Mutating a nanobody against a Sphingobium acetyltransferase

The target was a GCN5-related N-acetyl-transferase family protein from Sphingobium.

Target sequence: MDELQNVRDNEGEGRYELEGEGGTAIATYDRRDGALVFTHTQVPKALEGQGIASRLIAGALADVREKGLKVVPLCGFVAGYLDRHPEDQDLLALDAPG

Starting nanobody, numbered sequentially along the chain: EVQLVESGGGLVQAGESLRLSCAASGSLANVHMVGWYRQPPGKQREGVAAIWRYDFPFYAESVKGRFAISKANAKNTVYLQMNSLRPEDTAVYYCKVWNHRGVYWGQGTQVTVSS

Co-folded model of the target and the binder:
Amino acid sequence: MDELQNVRDNEGEGRYELEGEGGTAIATYDRRDGALVFTHTQVPKALEGQGIASRLIAGALADVREKGLKVVPLCGFVAGYLDRHPEDQDLLALDAPG
Amino acid sequence: EVQLVESGGGLVQAGESLRLSCAASGSLANVHMVGWYRQPPGKQREGVAAIWRYDFPFYAESVKGRFAISKANAKNTVYLQMNSLRPEDTAVYYCKVWNHRGVYWGQGTQVTVSS
Repeated sequence: MDELQNVRDNEGEGRYELEGEGGTAIATYDRRDGALVFTHTQVPKALEGQGIASRLIAGALADVREKGLKVVPLCGFVAGYLDRHPEDQDLLALDAPG
Repeated sequence: EVQLVESGGGLVQAGESLRLSCAASGSLANVHMVGWYRQPPGKQREGVAAIWRYDFPFYAESVKGRFAISKANAKNTVYLQMNSLRPEDTAVYYCKVWNHRGVYWGQGTQVTVSS
């Protein structure tokens, strides 16, 4: 139940990772001027099912909040998560990095 | 290249409404973001409202409940409905598009709210 603590920020590769049986789900980002621009989320086919992408994104957003960063949701998983979780929408950046 | 033309600005009294339009020369259906920004006199440009890809809108705290952003993909146009206007909303309002080729801005439309 506390799988949010298993979500890891791999800063060297610019991605959040959540390991499961059969693979690692990833949410790739570019860091820009106080924000993380989420560009791609990939869930291995072996992990497709309820909840892995949502848990990955929940853990990523918790880490973003702890680090005082904002989010630009350019991938469908992150955008969809924020649409369903208004409590996290305060993390949205108003400016596109650029 | 996307060209953006804002319209609908003007001089209004506090408490009144305005609707801004931004006509785009290209499709807005698959952009990363389209939104409205403003530059108050003597201040830096700031975000007002935006629609992210997948039609997810968000707003600056100062305009929540008063402003509404919408997008008409068939017309390649984004709108900003501004209600209950205040003198501090006085600014040049800009439309912005961010797509995979870059960021594009309109030339702006002046909104002046008198007390």

Nothing was tested at the bench, so every structure and every effect on binding is a computed prediction.

The first mutant, His32Tyr/Tyr59Gln, changed the binder's first and second complementarity-determining regions (CDR1 and CDR2). The old residues had no known partners, because the starting design, the initial baseline, could not be placed reliably on the target. With these mutations, predicted engagement was preserved. Placement remained uncertain, and the baseline was kept.

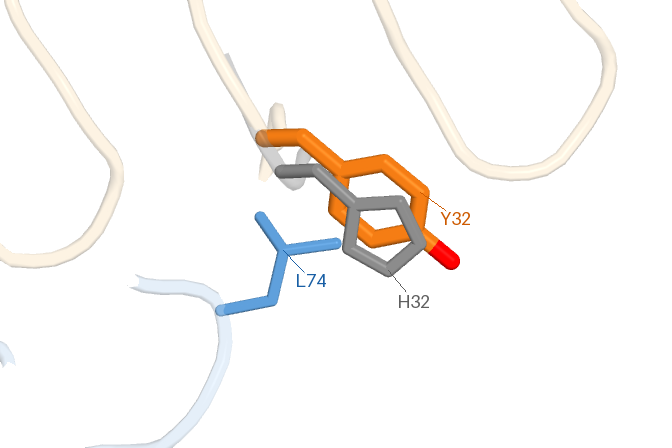
His32Tyr near target Leu74, with the old side chain gray, the new one orange and target residues blue. Dashes in these pictures mark polar contacts in a single prediction; the description keeps to bonds found in a majority of the models.

Trp52Ile/Trp98Met replaced tryptophans in CDR2 and CDR3 with smaller hydrophobic residues. The prediction placed it below the baseline. Losing broad aromatic surfaces may have mattered, but there was no trustworthy complex in which to check.

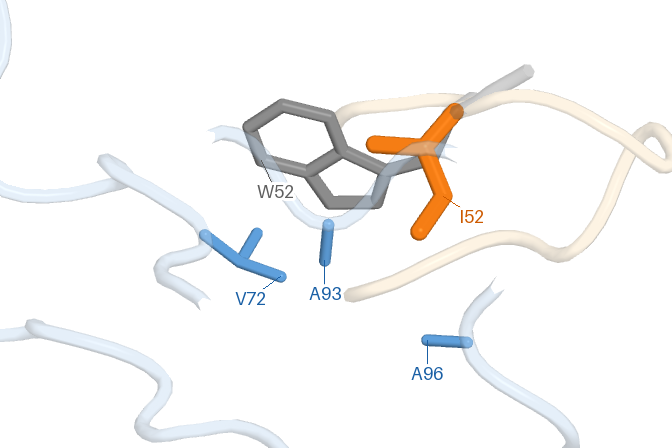
Trp52Ile with target Val72, Ala93 and Ala96, the old binder laid onto the new pose.

Phe56His/Tyr59Arg made two aromatic positions in CDR2 more polar. Modelled target binding was about the same. Neither new side chain could be assigned a partner, and the starting design remained the baseline.

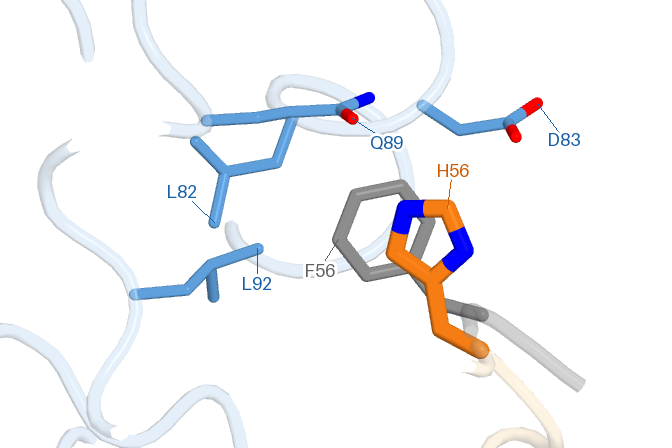
Phe56His with target Leu82, Asp83, Gln89 and Leu92.

Tyr54Thr/Trp98Phe removed a ring from CDR2 and shrank one in CDR3. It likely made a looser binder than the baseline. With the binding mode unresolved, the loss could not be traced to either mutation.

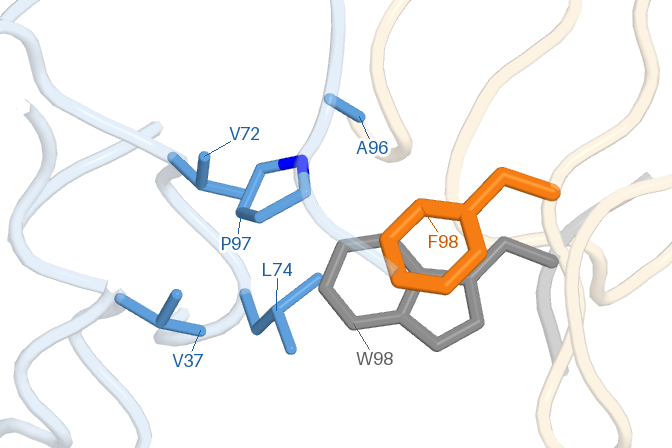
Trp98Phe with target Val37, Val72, Leu74, Ala96 and Pro97.

Tyr54Ala/Trp98Asp put a methyl group and a negative charge at the same two positions. Engagement was predicted to be impaired. Both mutations gave up much nonpolar surface, a plausible cost, although no dependable contacts supported that reading.

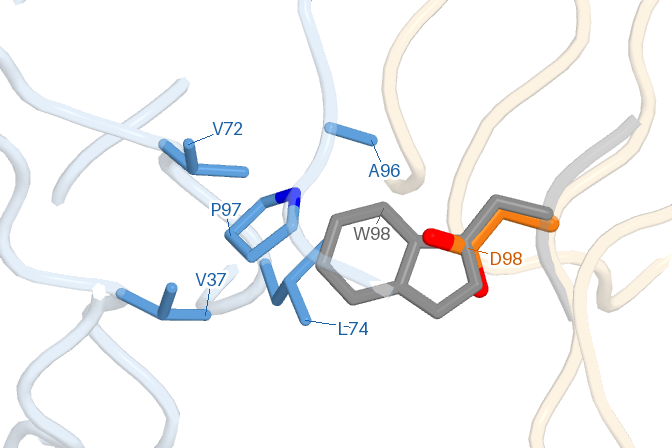
Trp98Asp with target Val37, Val72, Leu74, Ala96 and Pro97.

Tyr59Gly/Trp98Phe paired the smaller CDR3 ring with removal of a CDR2 side chain. It came out level with the baseline in the prediction and was not kept. Its orientation was still unclear, but Trp98Phe evidently did not always bring a net penalty.

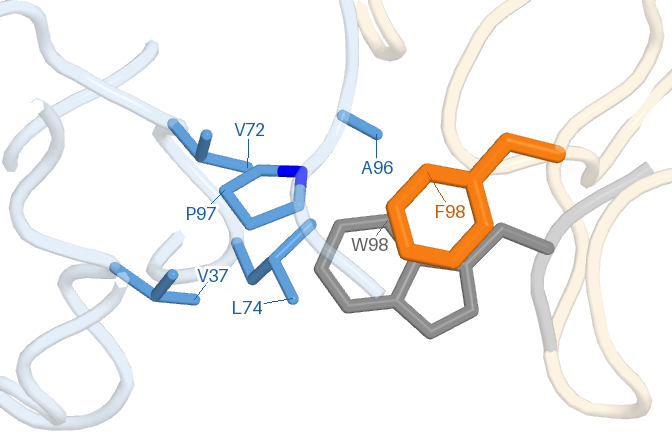
Trp98Phe with target Val37, Val72, Leu74, Ala96 and Pro97.

His32Phe/Trp98Phe placed phenylalanine in both CDR1 and CDR3. Computed target binding was diminished. No settled interface emerged to explain why.

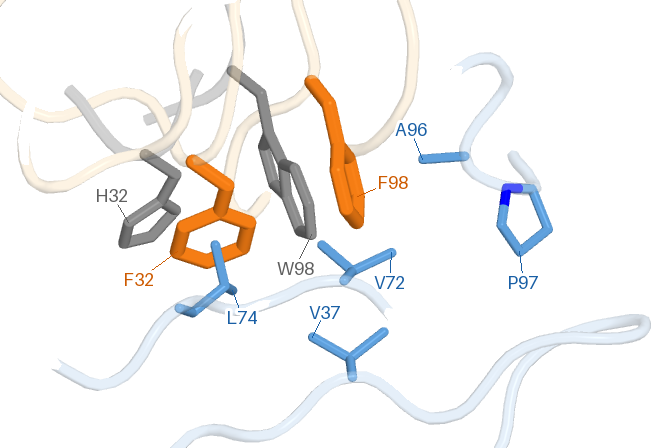
Trp98Phe and His32Phe with target Val37, Val72, Leu74, Ala96 and Pro97.

Tyr54Met/Phe58Asn exchanged two CDR2 rings for a flexible thioether and a small amide. The binder was expected to be neither tighter nor looser, and the baseline stood. A tie between two poorly placed designs said little about what either position needed.

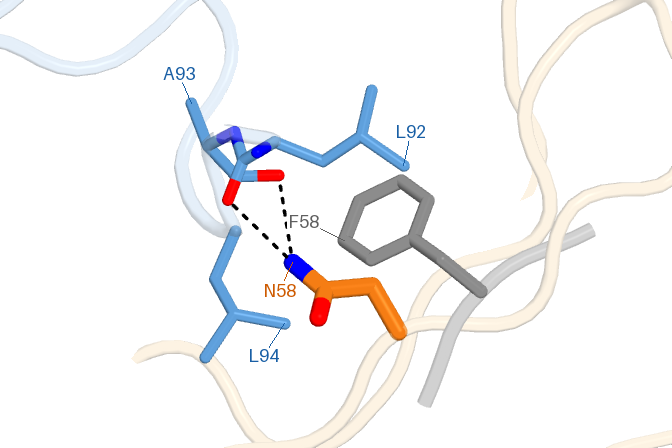
Phe58Asn with target Leu92, Ala93 and Leu94.

Tyr59Lys/Trp98Phe combined a positive charge in CDR2 with the smaller CDR3 ring. Predicted engagement was impaired, again without an interpretable complex. Most mutants lacking Trp98 had now lost ground, which suggested that its large ring was useful, though it had never been changed alone.

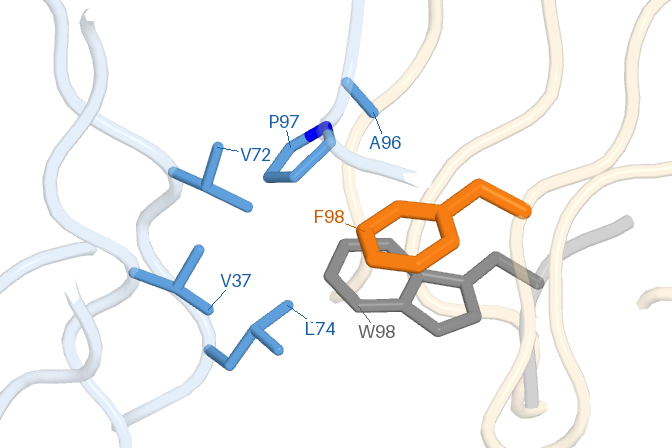
Trp98Phe with target Val37, Val72, Leu74, Ala96 and Pro97.

Trp52Asp/Trp98Ala replaced the two tryptophans with short side chains, one of them acidic. The calculation put it below the baseline. Its contacts were indeterminate, but the result agreed with the earlier loss when both rings were removed.

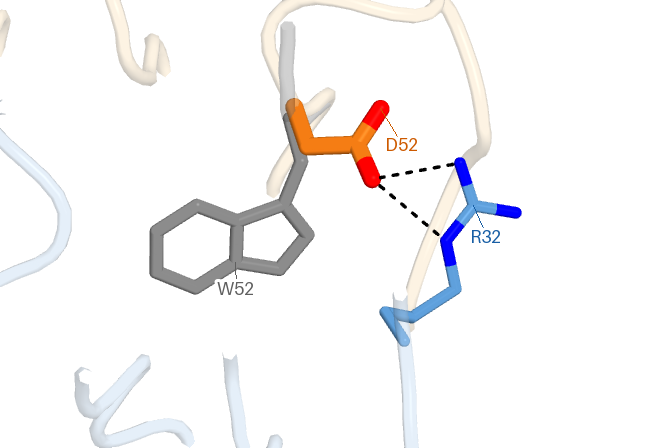
Trp52Asp with target Arg32, the old binder laid onto the new pose.

Phe58Ile/Val103Thr changed a CDR2 ring and a CDR3 valine, neither with established contacts. Modelled target binding was enhanced, and this mutant became the baseline. The binder now had a credible position on the target. Its Ile58 rested against Leu92 and Leu94 in the target's C-terminal loop, while Thr103 found no consistent partner. A branched aliphatic side chain may have fitted those leucines better than a flat ring, but a contribution from Thr103 could not be excluded.

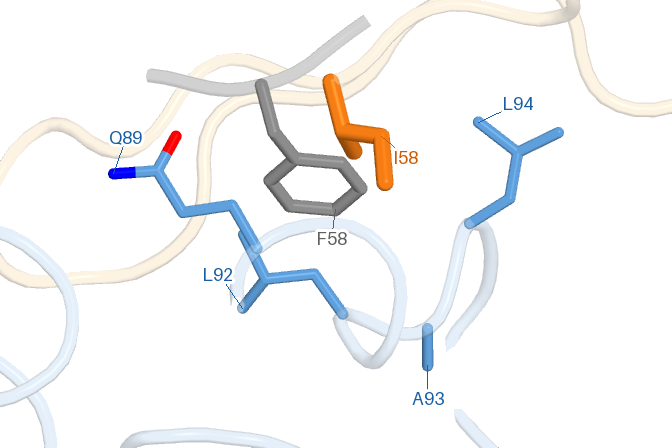
Phe58Ile with target Gln89, Leu92, Ala93 and Leu94.

Next came Phe56Leu/Tyr59Arg. The binder's Phe56 lay against target Leu82 and Asp83, both helical, and Leu92, while Tyr59 only grazed Leu94. The pair likely made a much tighter binder, and it became the baseline. Leu56 kept the ring's partners and also reached target Pro73 and Ala79, whereas Arg59 stayed at the fringe of Leu94. The smaller, more adaptable leucine probably settled further into this largely nonpolar patch. The contacts thus pointed to position 56, although the two mutations were not separated.

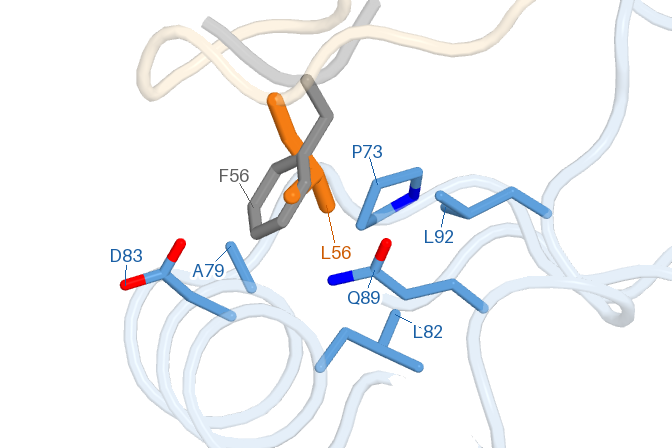
Phe56Leu with target Pro73, Ala79, Leu82, Asp83, Gln89 and Leu92.

Leu56Phe/Thr103Ile restored the ring and made position 103 hydrophobic. Leu56 had touched target Pro73, Ala79, Leu82, Asp83 and Leu92, and Thr103 had no regular contact. Engagement was predicted to be severely impaired. Phe56 lost Pro73 and Ala79 and picked up Gln89, while Ile103 merely brushed target Ala96. The binder's Trp98 also came away from target Val72. The ring may have been too bulky to let the surfaces close, though Ile103 could have shared the cost.

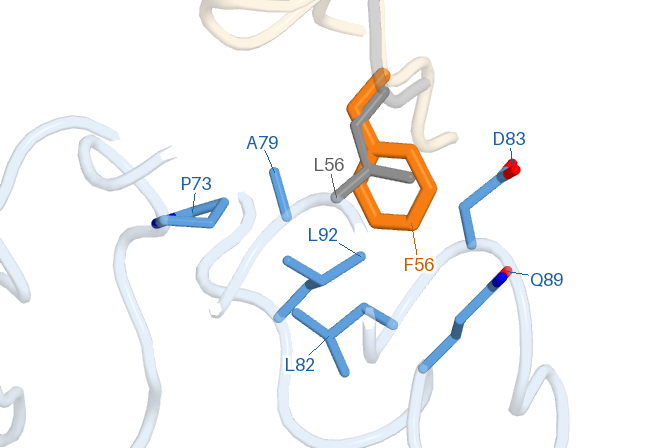
Leu56Phe with target Pro73, Ala79, Leu82, Asp83, Gln89 and Leu92.

His32Asn/Leu56Phe changed a CDR1 residue that leaned on target Leu74, along with the same leucine in its nonpolar patch. The prediction placed it below the baseline. Asn32 still met Leu74, but Phe56 again failed to reach Pro73. The binder's Trp52 gained target Ala96, while Trp98 lost target Val72 and Pro97. Phe56 had now accompanied a decline with two different companion mutations, strengthening the inference that leucine fitted better and helped CDR3 stay seated.

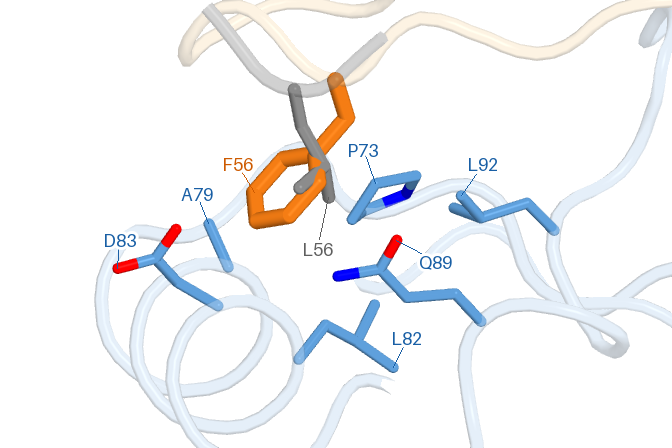
Leu56Phe with target Pro73, Ala79, Leu82, Asp83, Gln89 and Leu92.

Arg53Ser/Arg59Ser shortened two CDR2 arginines, the first only skimming target Pro73 and Leu74, the second Leu94. Computed target binding was preserved, and the baseline kept both arginines. Ser53 made a hydrogen bond to the backbone of Pro73, Ser59 remained marginal, and the binder's Trp52 gained target Leu92. Neither positive charge seemed essential. The new bond brought no clear net benefit, perhaps because a polar group must give up bonds to water to form one at an interface.

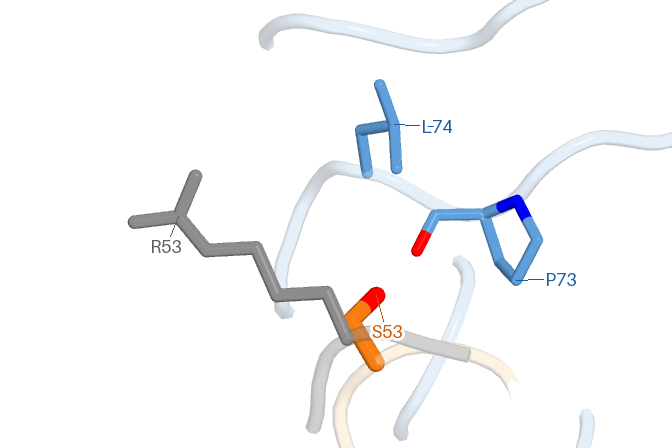
Arg53Ser with target Pro73 and Leu74.

In Trp52Arg/Arg59Ala, the tryptophan had covered target Val72, Pro73, Ala93 and Asp95 and hydrogen-bonded to the backbone of Ala93, while Arg59 had scarcely met Leu94. The mutant likely made a far looser binder, and it could no longer be placed with confidence. Since position 59 had tolerated serine, Trp52Arg was the likelier cause. A flexible, charged side chain would be costly to bury against valine, proline and alanine, even with an aspartate nearby.

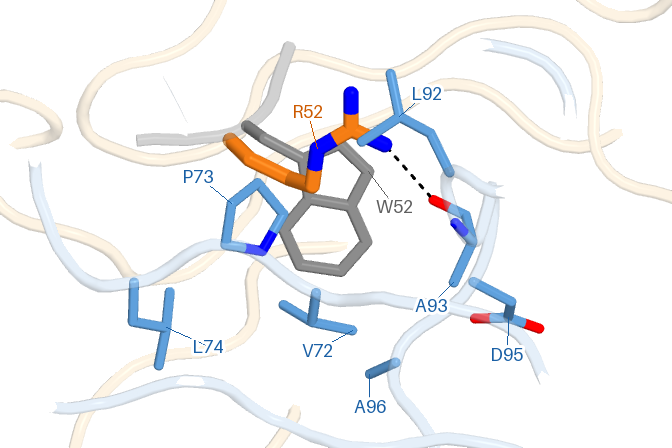
Trp52Arg with target Val72, Pro73, Leu74, Leu92, Ala93, Asp95 and Ala96.

His32Lys/Lys96Pro altered the CDR1 contact with target Leu74 and a lysine at the base of CDR3 that formed a salt bridge with target Asp95. Predicted engagement was sharply impaired. Lys32 still touched Leu74, but Pro96 had no stable partner and the binder shifted on the target. Besides removing the salt bridge, proline restricts the backbone and lacks an amide hydrogen, so it may have distorted CDR3. The new charge beside Leu74 could also have contributed.

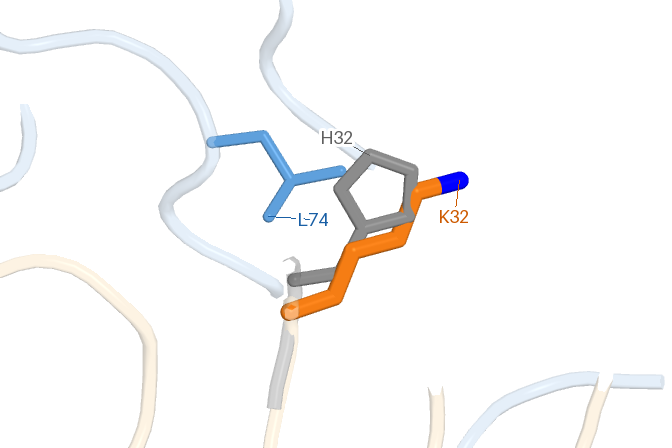
His32Lys with target Leu74.

Tyr54Arg/Leu56Ala changed two neighboring CDR2 contacts. Tyr54 had lain across target Leu74, Cys75, Gly76 and Ala79, where a loop enters a helix, and Leu56 had filled the adjoining patch from Pro73 to Leu92. The calculation put the mutant far below the baseline, with no reliable binding position left. Glycine and alanine leave room for a flat ring to approach the backbone, a role arginine probably filled poorly, and Ala56 was probably too short to replace leucine. Either change could have dominated.

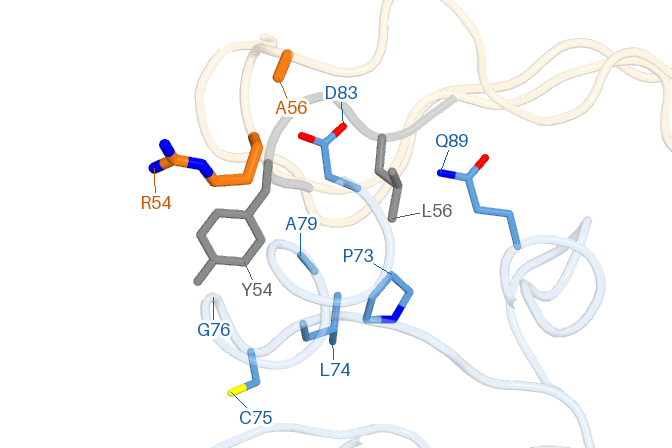
Leu56Ala and Tyr54Arg with target Pro73, Leu74, Cys75, Gly76, Ala79, Asp83 and Gln89, the mutant laid onto the earlier design's pose.

Trp52Phe/Ile58Lys changed the ring that spanned target Val72, Pro73, Ala93 and Asp95, with its hydrogen bond to Ala93, and the isoleucine resting on Leu92 and Leu94. Modelled target binding was enhanced, and the mutant became the baseline. Phe52 gave up Asp95 and the hydrogen bond, kept the other packing and added Leu92. Lys58 retained both leucines and hydrogen-bonded to the backbone of target Asp90 and Leu92. Lysine probably suited the site because its hydrocarbon stem could lie on the leucines while its amino group reached carbonyl oxygens.

The surrounding contacts changed too. Target Asp95 lost the binder's Tyr37 and its salt bridge with Lys96, but gained a hydrogen bond from the backbone of framework Gly47. The binder's Arg53 settled against target Leu74, and Trp98 reached target Gly98. The salt bridge therefore appeared replaceable, and the predicted gain could not be credited to one mutation.

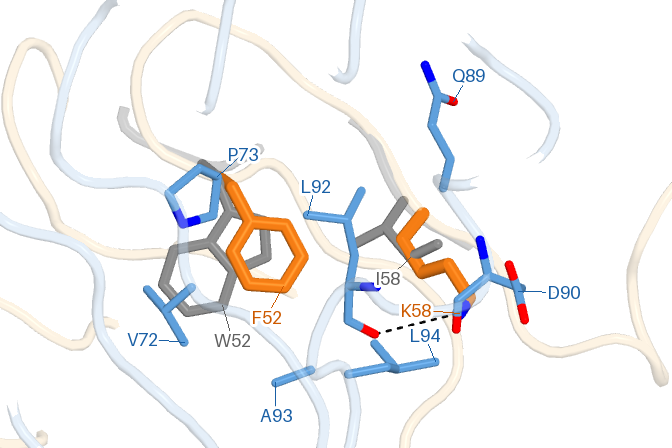
Trp52Phe and Ile58Lys with target Val72, Pro73, Gln89, Asp90, Leu92, Ala93 and Leu94.

This was the best design overall, with a confidently modelled interface and predicted binding far better than the start. It carried Trp52Phe/Phe56Leu/Phe58Lys/Tyr59Arg/Val103Thr.

Final sequence: EVQLVESGGGLVQAGESLRLSCAASGSLANVHMVGWYRQPPGKQREGVAAIFRYDLPKRAESVKGRFAISKANAKNTVYLQMNSLRPEDTAVYYCKVWNHRGTYWGQGTQVTVSS

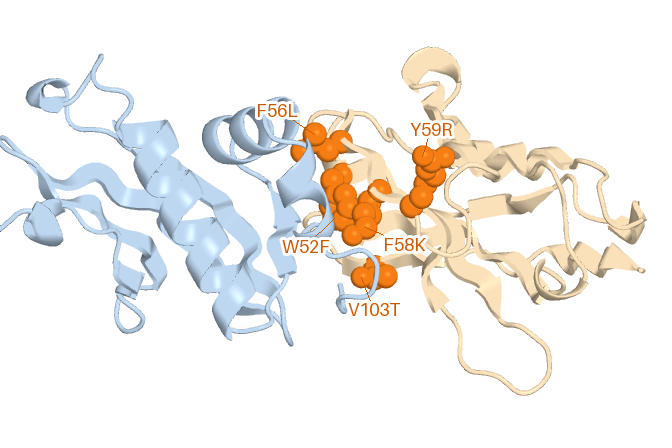
The final complex, with the target pale blue, the binder pale orange and side chains that differ from the start as orange spheres.

The predictions favored a binder that covered the target's nonpolar surface from Val72 to Leu82 and hydrogen-bonded to the backbone from Asp90 to the C terminus. CDR2 carried most of the interface. Position 52 suited an aromatic ring over target Val72, Pro73, Leu92 and Ala93. Tyr54 lay along Leu74 to Gly76 and Ala79, bonding to the Gly76 backbone. Position 56 suited leucine against Ala79, Leu82 and Asp83, and position 58 suited lysine, which combined packing on Leu92 and Leu94 with backbone hydrogen bonds.

Around this core, the binder's His32 and Arg53 touched target Leu74, Trp98 covered target Val72 and Gly98, and Thr103 bonded to the backbone of that terminal glycine. In the framework, Tyr37 bonded to the target's Leu94 backbone and Gly47 to Asp95. Positions 53 and 59 seemed the most forgiving. With the caution that every mutation was tested in a pair, the predictions argued against charged or nonaromatic residues at 52, arginine at 54, phenylalanine or alanine at 56, proline at 96, isoleucine at 103 and, in most combinations, anything smaller than tryptophan at 98.